Mutations in an antibody Fv against a DsrE family protein, variant by variant

The target is a DsrE family protein from Desulfurella.

Target sequence: MSKAKVVIILVNQNVDVVKTGILFGSNASKYNWFDDVKFFLMGESENTILGNDELINTLKELEAIACKFVAKEKGIDQIYKEKGFKLEYIGEPLSNLINNGYVPMVF

Starting antibody, heavy and light variable domains: VH: EVQLVESGGGLVQPGGSLRLSCAASGFTVSSYYMHWVRQAPGKGLEWVAKISSSGSEIYYADSVKGRFTISADTSKNTAYLQMNSLRAEDTAVYYCSRDDVLKTSGTFDYWGQGTLVTVSS VL: DIQMTQSPSSLSASVGDRVTITCRASQDISLWLAWYQQKPGKAPKLLIYSAKRLESGVPSRFSGSRSGTDFTLTISSLQPEDFATYYCQQNLDSEGYTFGQGTKVEIK

Predicted complex (target, then binder):
Amino acid sequence: MSKAKVVIILVNQNVDVVKTGILFGSNASKYNWFDDVKFFLMGESENTILGNDELINTLKELEAIACKFVAKEKGIDQIYKEKGFKLEYIGEPLSNLINNGYVPMVF
Amino acid sequence: EVQLVESGGGLVQPGGSLRLSCAASGFTVSSYYMHWVRQAPGKGLEWVAKISSSGSEIYYADSVKGRFTISADTSKNTAYLQMNSLRAEDTAVYYCSRDDVLKTSGTFDYWGQGTLVTVSS
Amino acid sequence: DIQMTQSPSSLSASVGDRVTITCRASQDISLWLAWYQQKPGKAPKLLIYSAKRLESGVPSRFSGSRSGTDFTLTISSLQPEDFATYYCQQNLDSEGYTFGQGTKVEIK
């Protein structure tokens, strides 16, 4: 029987909540708790992580993608590109994941 | 089985127009990003255009911006590339490719066989 | 724009050889790099995505690695069907994907 697939959606302005989502998703990936774990940033979390290079590097290694719309709206999209952090319009990708059975978990 | 079949290539004079088609089977174009990538004879690969699964996001390489238009028709499961104001440097084999955002955005997991466009007077 | 520089442009190798191809990005692209194989007269075929992830159906003799902005494709034991041109491609910039210029692997 196949295990679930999860998408971790990091939205929170509170860095401790974001760190909790990263820890859960990272451990889930490391220990194969799910068949797949994906990470998106969408909202205030996109501002929250910019002051923390350790979090940025961790999320880059987890293949995290930040929402381009939010980044442009906040004027931080060029900063993300310079840091090598992938931006995408994630509305369709996230919808496609959910339609293909990914369980969303929001932090 | 996923397949992509390009058509519509041919010989065209500079300043002319040509419409390429990419017929998809084994998946629905409305669920994937579709791309065009070209390769001039004896040269490397050059990304040309992309269209998102809903058609809401469309991007072009600078070399073709304003001259080429990518589109999709979900009822025919087909993507298109309308090429206007063609130049000699547009001569290439044109591939359509599929981009599975569930895997990772911006990688091309399936490609068609290509269709040759020759722009020559 | 993000430029991808491959080396070498071509190499000659024998069946059974270990082959290494390098691709350097002009800026940090994290792991957002793919490798493609192209045989004469054929479309490219995806080998590796996300720098290290092997595409389904691709033989395990292919592997990818990353060190900073340097990316490496390795074929551990070259087979007759592996004589081809190999391209790297960055997918960090979703509005301007770019390919390396290619590396041709030829029979020695």

Everything below about structure and binding was computed, and none of it was measured in an assay. Residues are numbered sequentially along each chain.

1. The first variant combined heavy Ser52→Gly + light Trp32→Phe. Heavy Ser52, in CDR-H2, had only marginal contact with target Glu92. Light Trp32, in CDR-L1, lay against target Glu63, Ile65 and Lys86. Placed in the starting design, the pair was predicted to shift binding to the target unfavorably, so the start remained the running best. Gly52 kept its marginal contact, while Phe32 still reached Glu63 and Lys86 but lost Ile65. The smaller aromatic ring probably covered less of the target, though the two mutations were not tested apart.

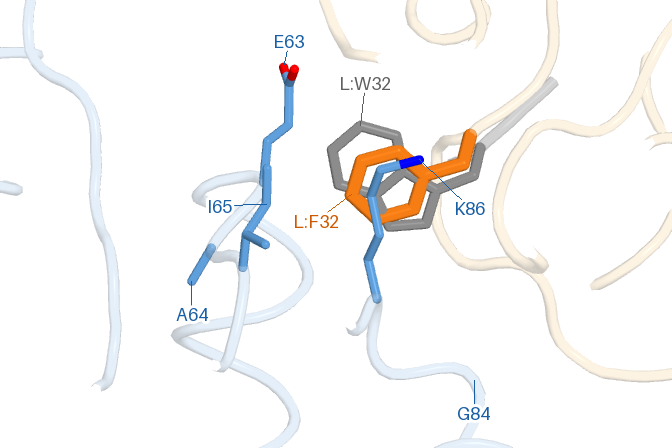
Close-up of light Trp32→Phe near target Glu63, Ile65 and Lys86, with the old side chain in gray, the new one in orange and the target's residues in blue. These views use one predicted model apiece and draw its polar contacts as dashes; some don't hold up in repeat predictions, and the text doesn't count them.

2. Next came heavy Ser105→Asp alone. This CDR-H3 serine hydrogen-bonded to target Lys86 through its backbone and to target Glu88 as well. Against the target, the Ser105→Asp variant was predicted to perform on par with the running best, which stayed unchanged. Asp105 formed a salt bridge with Lys86, but its negative charge also sat close to that of Glu88. The attraction and the repulsion may roughly have cancelled.

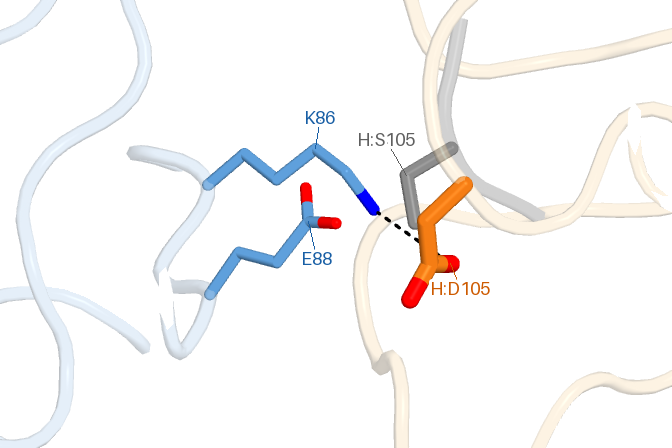
Close-up of heavy Ser105→Asp with target Lys86 and Glu88.

3. This variant carried light Ser50→Tyr + light Ser94→Gly. Ser50, in CDR-L2, only grazed target Glu63, whereas Ser94, in CDR-L3, hydrogen-bonded to target Lys68. Binding to the target was what was assessed, and this variant was predicted to bind less strongly than the running best, so neither mutation was kept. Tyr50 made fuller contact with Glu63, and Gly94 formed a backbone-to-backbone hydrogen bond with target Leu87. Elsewhere, light Arg66 lost its salt bridge with target Glu61, a lost charge pairing that may have contributed. Which mutation mattered more is unknown.

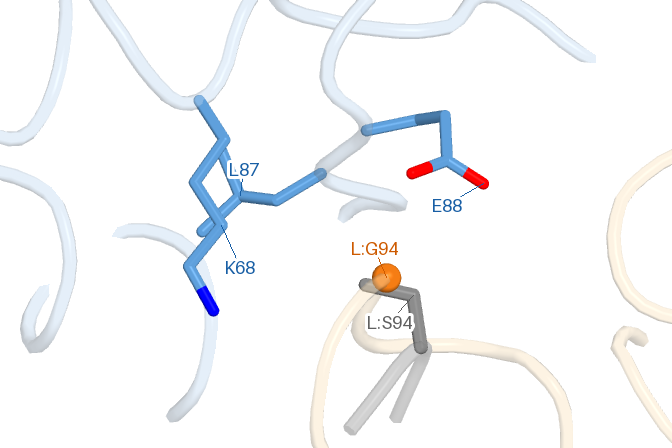
Close-up of light Ser94→Gly with target Lys68, Leu87 and Glu88.

4. Here heavy Tyr33→Ser was joined to light Leu31→Phe. Tyr33, in CDR-H1, made light contact with target Glu88, Tyr89, Glu92 and Pro93. Leu31, in CDR-L1, sat at the edge of target Lys60, Glu61 and Glu63. The thing to know about this pair is that it was predicted to weaken the interaction with the target, and the running best stood. Ser33 made no lasting contact, while Phe31 rested on Glu61. A greasy ring beside a charged glutamate is a plausible mismatch, but the loss of Tyr33 could equally be responsible.

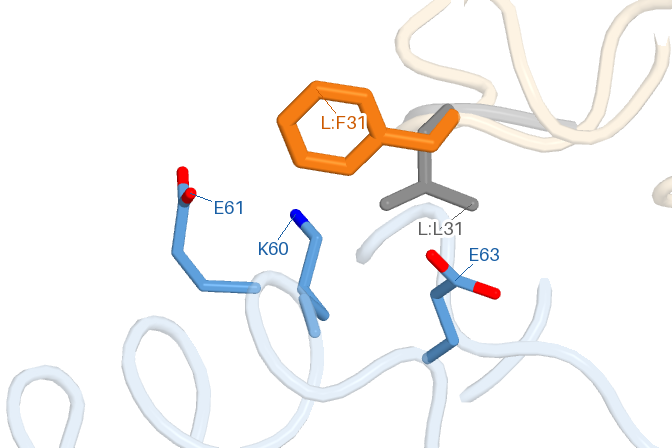
Close-up of light Leu31→Phe with target Lys60, Glu61 and Glu63.

5. Heavy Tyr33→Leu + light Leu92→Ile followed. Tyr33 had the same light contacts as before. Light Leu92, in CDR-L3, was nestled against target Gly84, Phe85 and Lys86. When placed in the running best, the pair was predicted to shift binding to the target very unfavorably, and it was dropped. Leu33 had no steady contact with the target, yet Ile92 touched the same three residues that Leu92 had. The listed contacts therefore do not account for so large a drop, and the two mutations cannot be told apart.

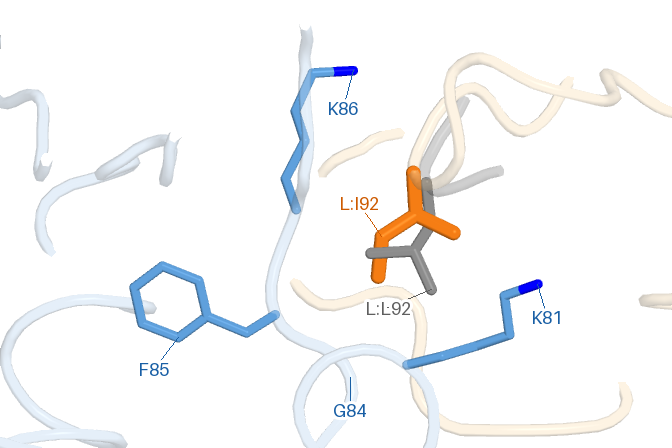
Close-up of light Leu92→Ile with target Lys81, Gly84, Phe85 and Lys86.

6. Two CDR-L3 neighbors changed together: light Asn91→Asp + light Leu92→Lys. Asn91 gave a backbone hydrogen bond to target Lys86, and Leu92 covered target Gly84, Phe85 and Lys86. Against the target, this variant was predicted to perform far worse than the running best, which was retained. The model could not place the altered antibody on the target reliably, so there are no new contacts to interpret. One likely factor is that Lys92 put a positive charge next to Lys86 where a nonpolar side chain had been.

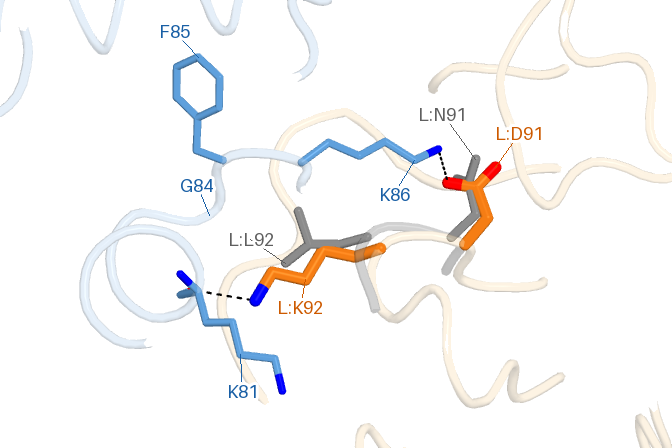
Close-up of light Asn91→Asp and light Leu92→Lys with target Lys81, Gly84, Phe85 and Lys86.

7. The next variant paired heavy Leu102→Phe with light Ser50→Ile. Leu102, in CDR-H3, lay on target Asn96, Leu97 and Asn100 and gave a backbone hydrogen bond to target Lys38. Ser50 again only skimmed target Glu63. Binding was assessed for the pair, and the variant was predicted to bind about as strongly as the running best, so nothing was carried forward. Phe102 covered the same three residues without the backbone bond, and Ile50 made fuller contact with Glu63. Phenylalanine, also large and nonpolar, seems a workable stand-in for leucine here.

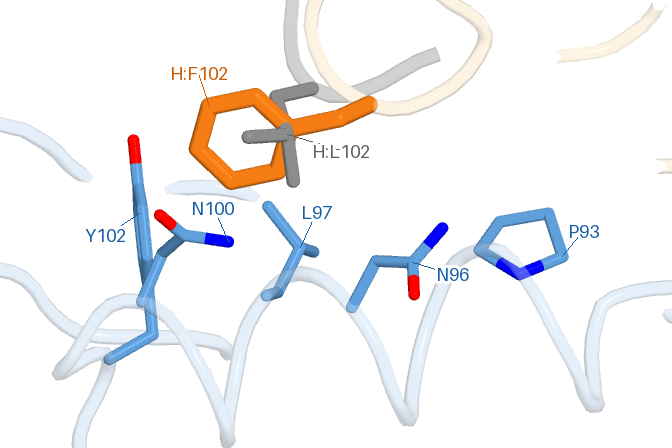
Close-up of heavy Leu102→Phe with target Asn96, Leu97 and Asn100.

8. Light Leu31→Asn was made on its own. Leu31 had only slight contact with target Lys60, Glu61 and Glu63. The thing to know about Leu31→Asn is that it was predicted to strengthen the interaction with the target, and it became part of the running best. Asn31 itself touched little beyond Glu61, and the backbone hydrogen bond from heavy Ser53 to target Glu92 disappeared. The gain did not come from more contacts. A polar side chain probably suits this charged, water-exposed edge better than leucine does.

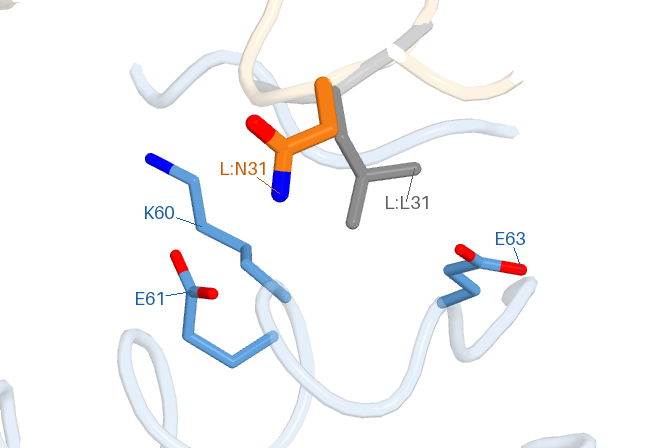
Close-up of light Leu31→Asn with target Lys60, Glu61 and Glu63.

9. With Asn31 in place, heavy Ser105→Gly + light Ser94→Arg was tried. Ser105 hydrogen-bonded to target Glu88 and, through its backbone, to Lys86. Ser94 hydrogen-bonded to target Lys68 and Glu88. Placed in the running best, the pair was predicted to shift binding strongly in the unfavorable direction, and it was rejected. Arg94 formed a salt bridge with Glu88 and reached Tyr89, while Gly105 kept only the backbone bond. Heavy Ser52 and Ser56 both lost hydrogen bonds to target Glu92. The new salt bridge evidently did not make up for the losses, whichever mutation caused them.

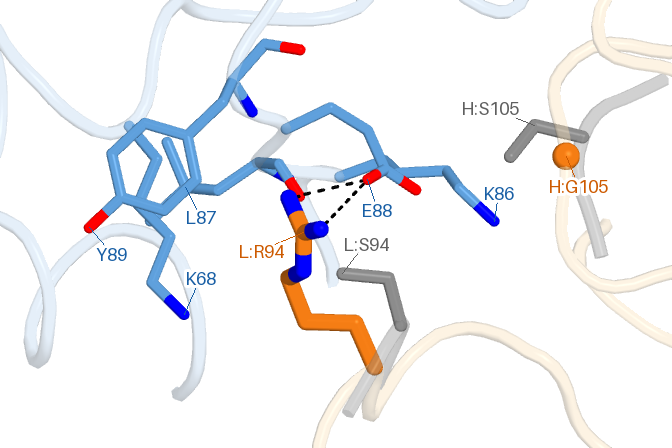
Close-up of light Ser94→Arg and heavy Ser105→Gly with target Lys68, Lys86, Glu88 and Tyr89.

10. Heavy Ser54→Ala + light Asp93→Lys came next. Ser54, in CDR-H2, hydrogen-bonded to target Glu92 through both backbone and side chain. Asp93, in CDR-L3, formed a salt bridge with target Lys81. Against the target, this variant was predicted to perform worse than the running best, which did not change. Ala54 kept the backbone bond and rested against Glu92, but Lys93 found no steady partner. Reversing the charge close to target lysines is a likely problem, though the loss of the serine hydroxyl may share the blame.

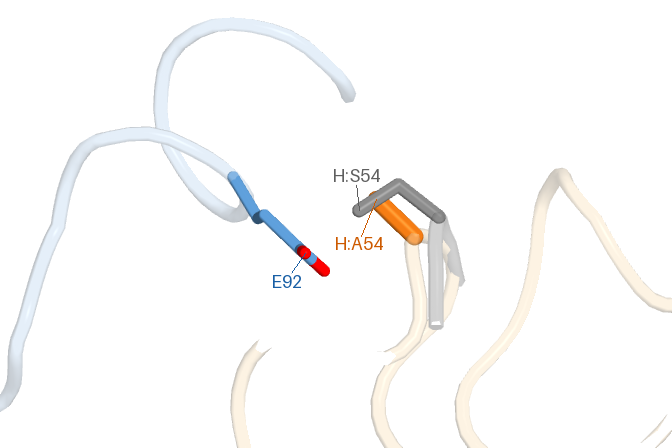
Close-up of heavy Ser54→Ala with target Glu92.

11. Heavy Tyr33→Leu returned, this time with light Trp32→Thr. Tyr33 lightly touched target Tyr89, Glu92 and Pro93, and Trp32 still covered target Glu63, Ile65 and Lys86. Binding was assessed for the pair, and the variant was predicted to bind less strongly than the running best, so the antibody stayed as it was. Thr32 kept only Lys86, and Leu33 just brushed Glu88. CDR-L3 picked up extra backbone bonds to target Leu87, but they were not enough. Threonine is probably too small to cover what tryptophan did, in line with the outcome for Phe32.

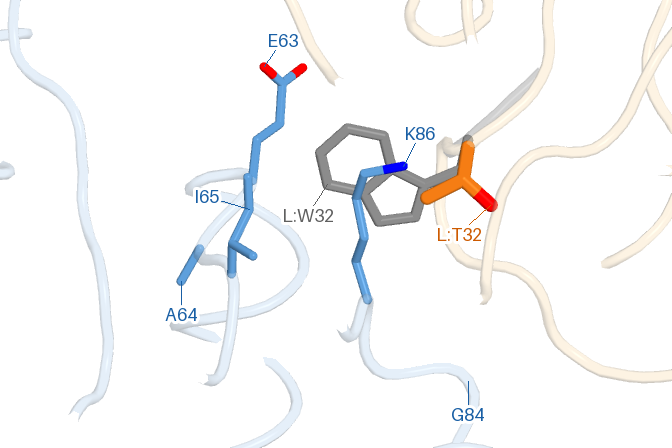
Close-up of light Trp32→Thr with target Glu63, Ile65 and Lys86.

12. This variant joined light Arg53→Lys to light Leu92→Phe. Arg53, in CDR-L2, held a salt bridge with target Glu63, and Leu92 sat over target Gly84, Phe85 and Lys86. The thing to know about this pair is that it was predicted to strengthen the interaction with the target, and both mutations were carried forward. Lys53 kept the salt bridge, and Phe92 covered the same three residues. Three light-chain polar contacts vanished, from Gln27 and Asp93 to target Lys81 and from Ser94 to Lys68. The larger aromatic side chain may have buried the nonpolar patch better, but the pair was never split.

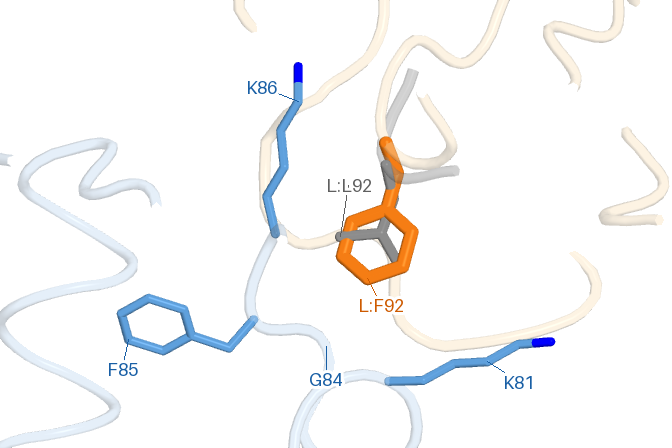
Close-up of light Leu92→Phe with target Lys81, Gly84, Phe85 and Lys86.

13. Heavy Lys103→Gln + light Ser94→Arg was tested on the updated antibody. Lys103, in CDR-H3, gave a backbone hydrogen bond to target Lys38, and Ser94 lay against target Glu88. In the running best, this pair was predicted to shift binding unfavorably, and neither mutation was kept. Gln103 merely grazed Lys38. Arg94 again formed a salt bridge with Glu88 but now sat close to Lys68, another positive charge. That repulsion may have offset the salt bridge, though the lost backbone bond is also a candidate.

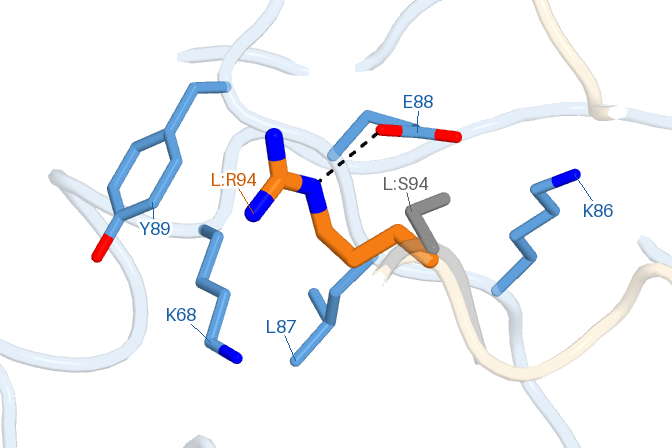
Close-up of light Ser94→Arg with target Lys68, Glu88 and Tyr89.

14. Heavy Tyr33→Ile was combined with light Asp28→Trp. Tyr33 had slight contact with target Glu92, Pro93 and Asn96. Asp28, in CDR-L1, formed a salt bridge with target Lys60 and lay against Gly84. Against the target, this variant was predicted to perform far worse than the running best, which held. Ile33 had no steady contact, and Trp28 rested on Lys60 but, being uncharged, could not pair with it. The lost salt bridge is a reasonable partial explanation, with the share due to Ile33 unresolved.

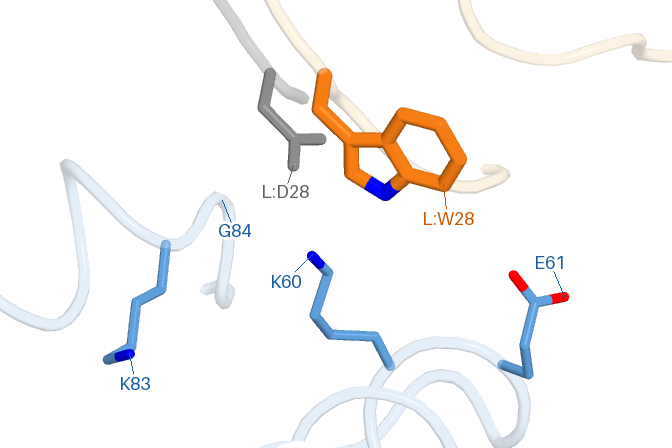
Close-up of light Asp28→Trp with target Lys60 and Gly84.

15. Heavy Ser53→Gln was a single mutation in CDR-H2, where Ser53 hydrogen-bonded to target Glu92 and Asn96. The variant was assessed for binding and predicted to bind about as strongly as the running best, so Ser53 stayed. Gln53 bonded to Glu92 through its backbone and kept a hydrogen bond to Asn96, which it also covered. One polar side chain replaced another with similar partners, which fits the small effect.

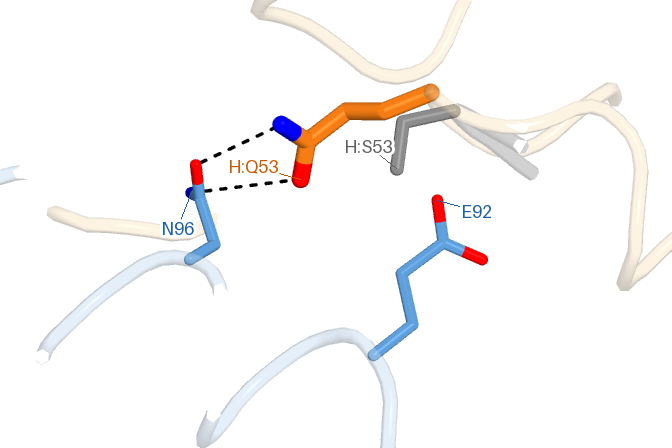
Close-up of heavy Ser53→Gln with target Glu92 and Asn96.

16. Next was heavy Tyr33→Asp + light Ser30→Ala. Tyr33 slightly touched target Glu92, Pro93 and Asn96, and Ser30, in CDR-L1, slightly touched Lys60 and Gly84. The thing to know about this pair is that it was predicted to strengthen the interaction with the target, and both mutations entered the running best. Asp33 sat near Glu92, a like charge that should not help by itself. Ala30 settled against Lys60, and light Lys52 gained a salt bridge with target Glu61. The contacts do not clearly explain the improvement or show which mutation brought it.

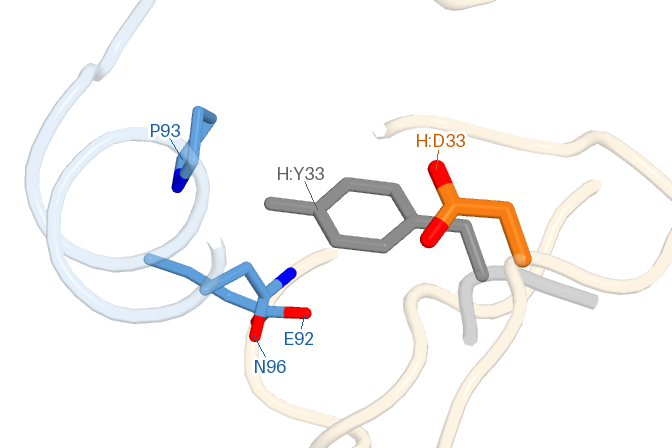
Close-up of heavy Tyr33→Asp with target Glu92, Pro93 and Asn96.

17. Heavy Ser56→Lys replaced a CDR-H2 serine that hydrogen-bonded to target Glu92. Placed in the running best, it was predicted to leave binding to the target about where it was, and it was not adopted. Lys56 only skimmed Glu92, with no salt bridge despite the opposite charges. Neighboring serines also bond to Glu92, so this one hydrogen bond may be dispensable.

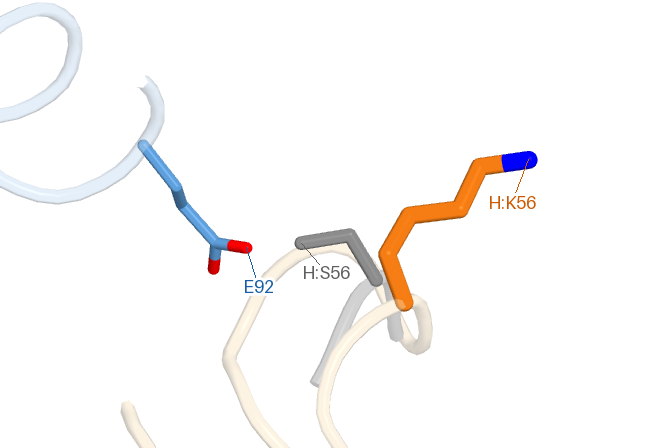
Close-up of heavy Ser56→Lys with target Glu92.

18. Heavy Leu102→Tyr revisited the CDR-H3 residue lying on target Asn96, Leu97 and Asn100. Against the target, the variant was predicted to perform about on par with the running best, so Leu102 remained. Tyr102 kept the backbone bond to Lys38 and gained a hydrogen bond to Asn100, but lost its contact with Leu97. That exchange of a nonpolar contact for a polar one may explain the even result.

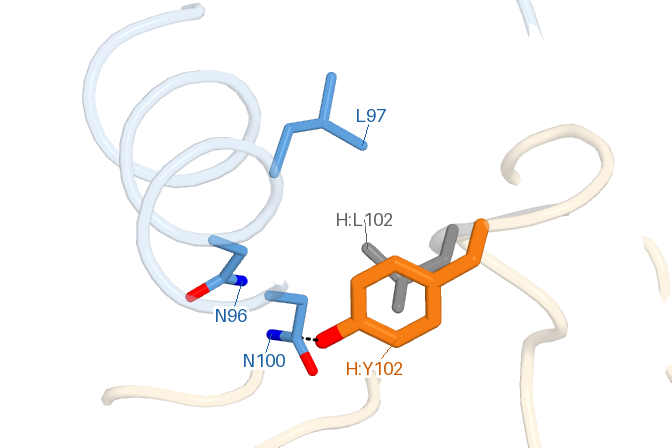
Close-up of heavy Leu102→Tyr with target Asn96, Leu97 and Asn100.

The overall best was therefore the variant from paragraph 16, predicted to bind far better than the start. It carries heavy Tyr33→Asp and light Ser30→Ala, Leu31→Asn, Arg53→Lys and Leu92→Phe.

Final antibody, heavy and light variable domains: VH: EVQLVESGGGLVQPGGSLRLSCAASGFTVSSYDMHWVRQAPGKGLEWVAKISSSGSEIYYADSVKGRFTISADTSKNTAYLQMNSLRAEDTAVYYCSRDDVLKTSGTFDYWGQGTLVTVSS VL: DIQMTQSPSSLSASVGDRVTITCRASQDIANWLAWYQQKPGKAPKLLIYSAKKLESGVPSRFSGSRSGTDFTLTISSLQPEDFATYYCQQNFDSEGYTFGQGTKVEIK

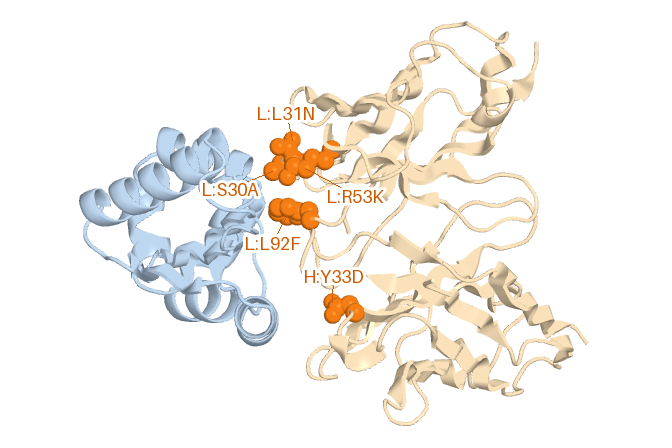
The whole final complex, with the target in pale blue, the binder in pale orange and the side chains that differ from the start as orange spheres.

What the predictions favor for this target is a light chain that matches its charges around a nonpolar center. Light 32 favors tryptophan, since both smaller replacements came in losing pairs. Light 92 favors a large nonpolar side chain, with phenylalanine in the best design; isoleucine and lysine both appeared in pairs that did far worse. Around them, an acid at light 28 can pair with target Lys60, a base at light 53 with Glu63, and a polar asparagine at light 31 suits the charged edge. That last preference is the best supported, because Leu31→Asn was tested alone.

On the heavy chain, the CDR-H2 serines gather around target Glu92, and positions 53 and 56 each tolerated a change. Heavy 102 needs a sizeable side chain over Asn96 and Asn100, where leucine, phenylalanine and tyrosine all seemed acceptable. Heavy 33 is harder to read: serine, leucine and isoleucine appeared only in losing pairs and aspartate in a winning one, without a clear reason in the contacts. The predictions advise against arginine at light 94 and lysine at light 93, near the target's lysines, though each was tested only alongside another mutation.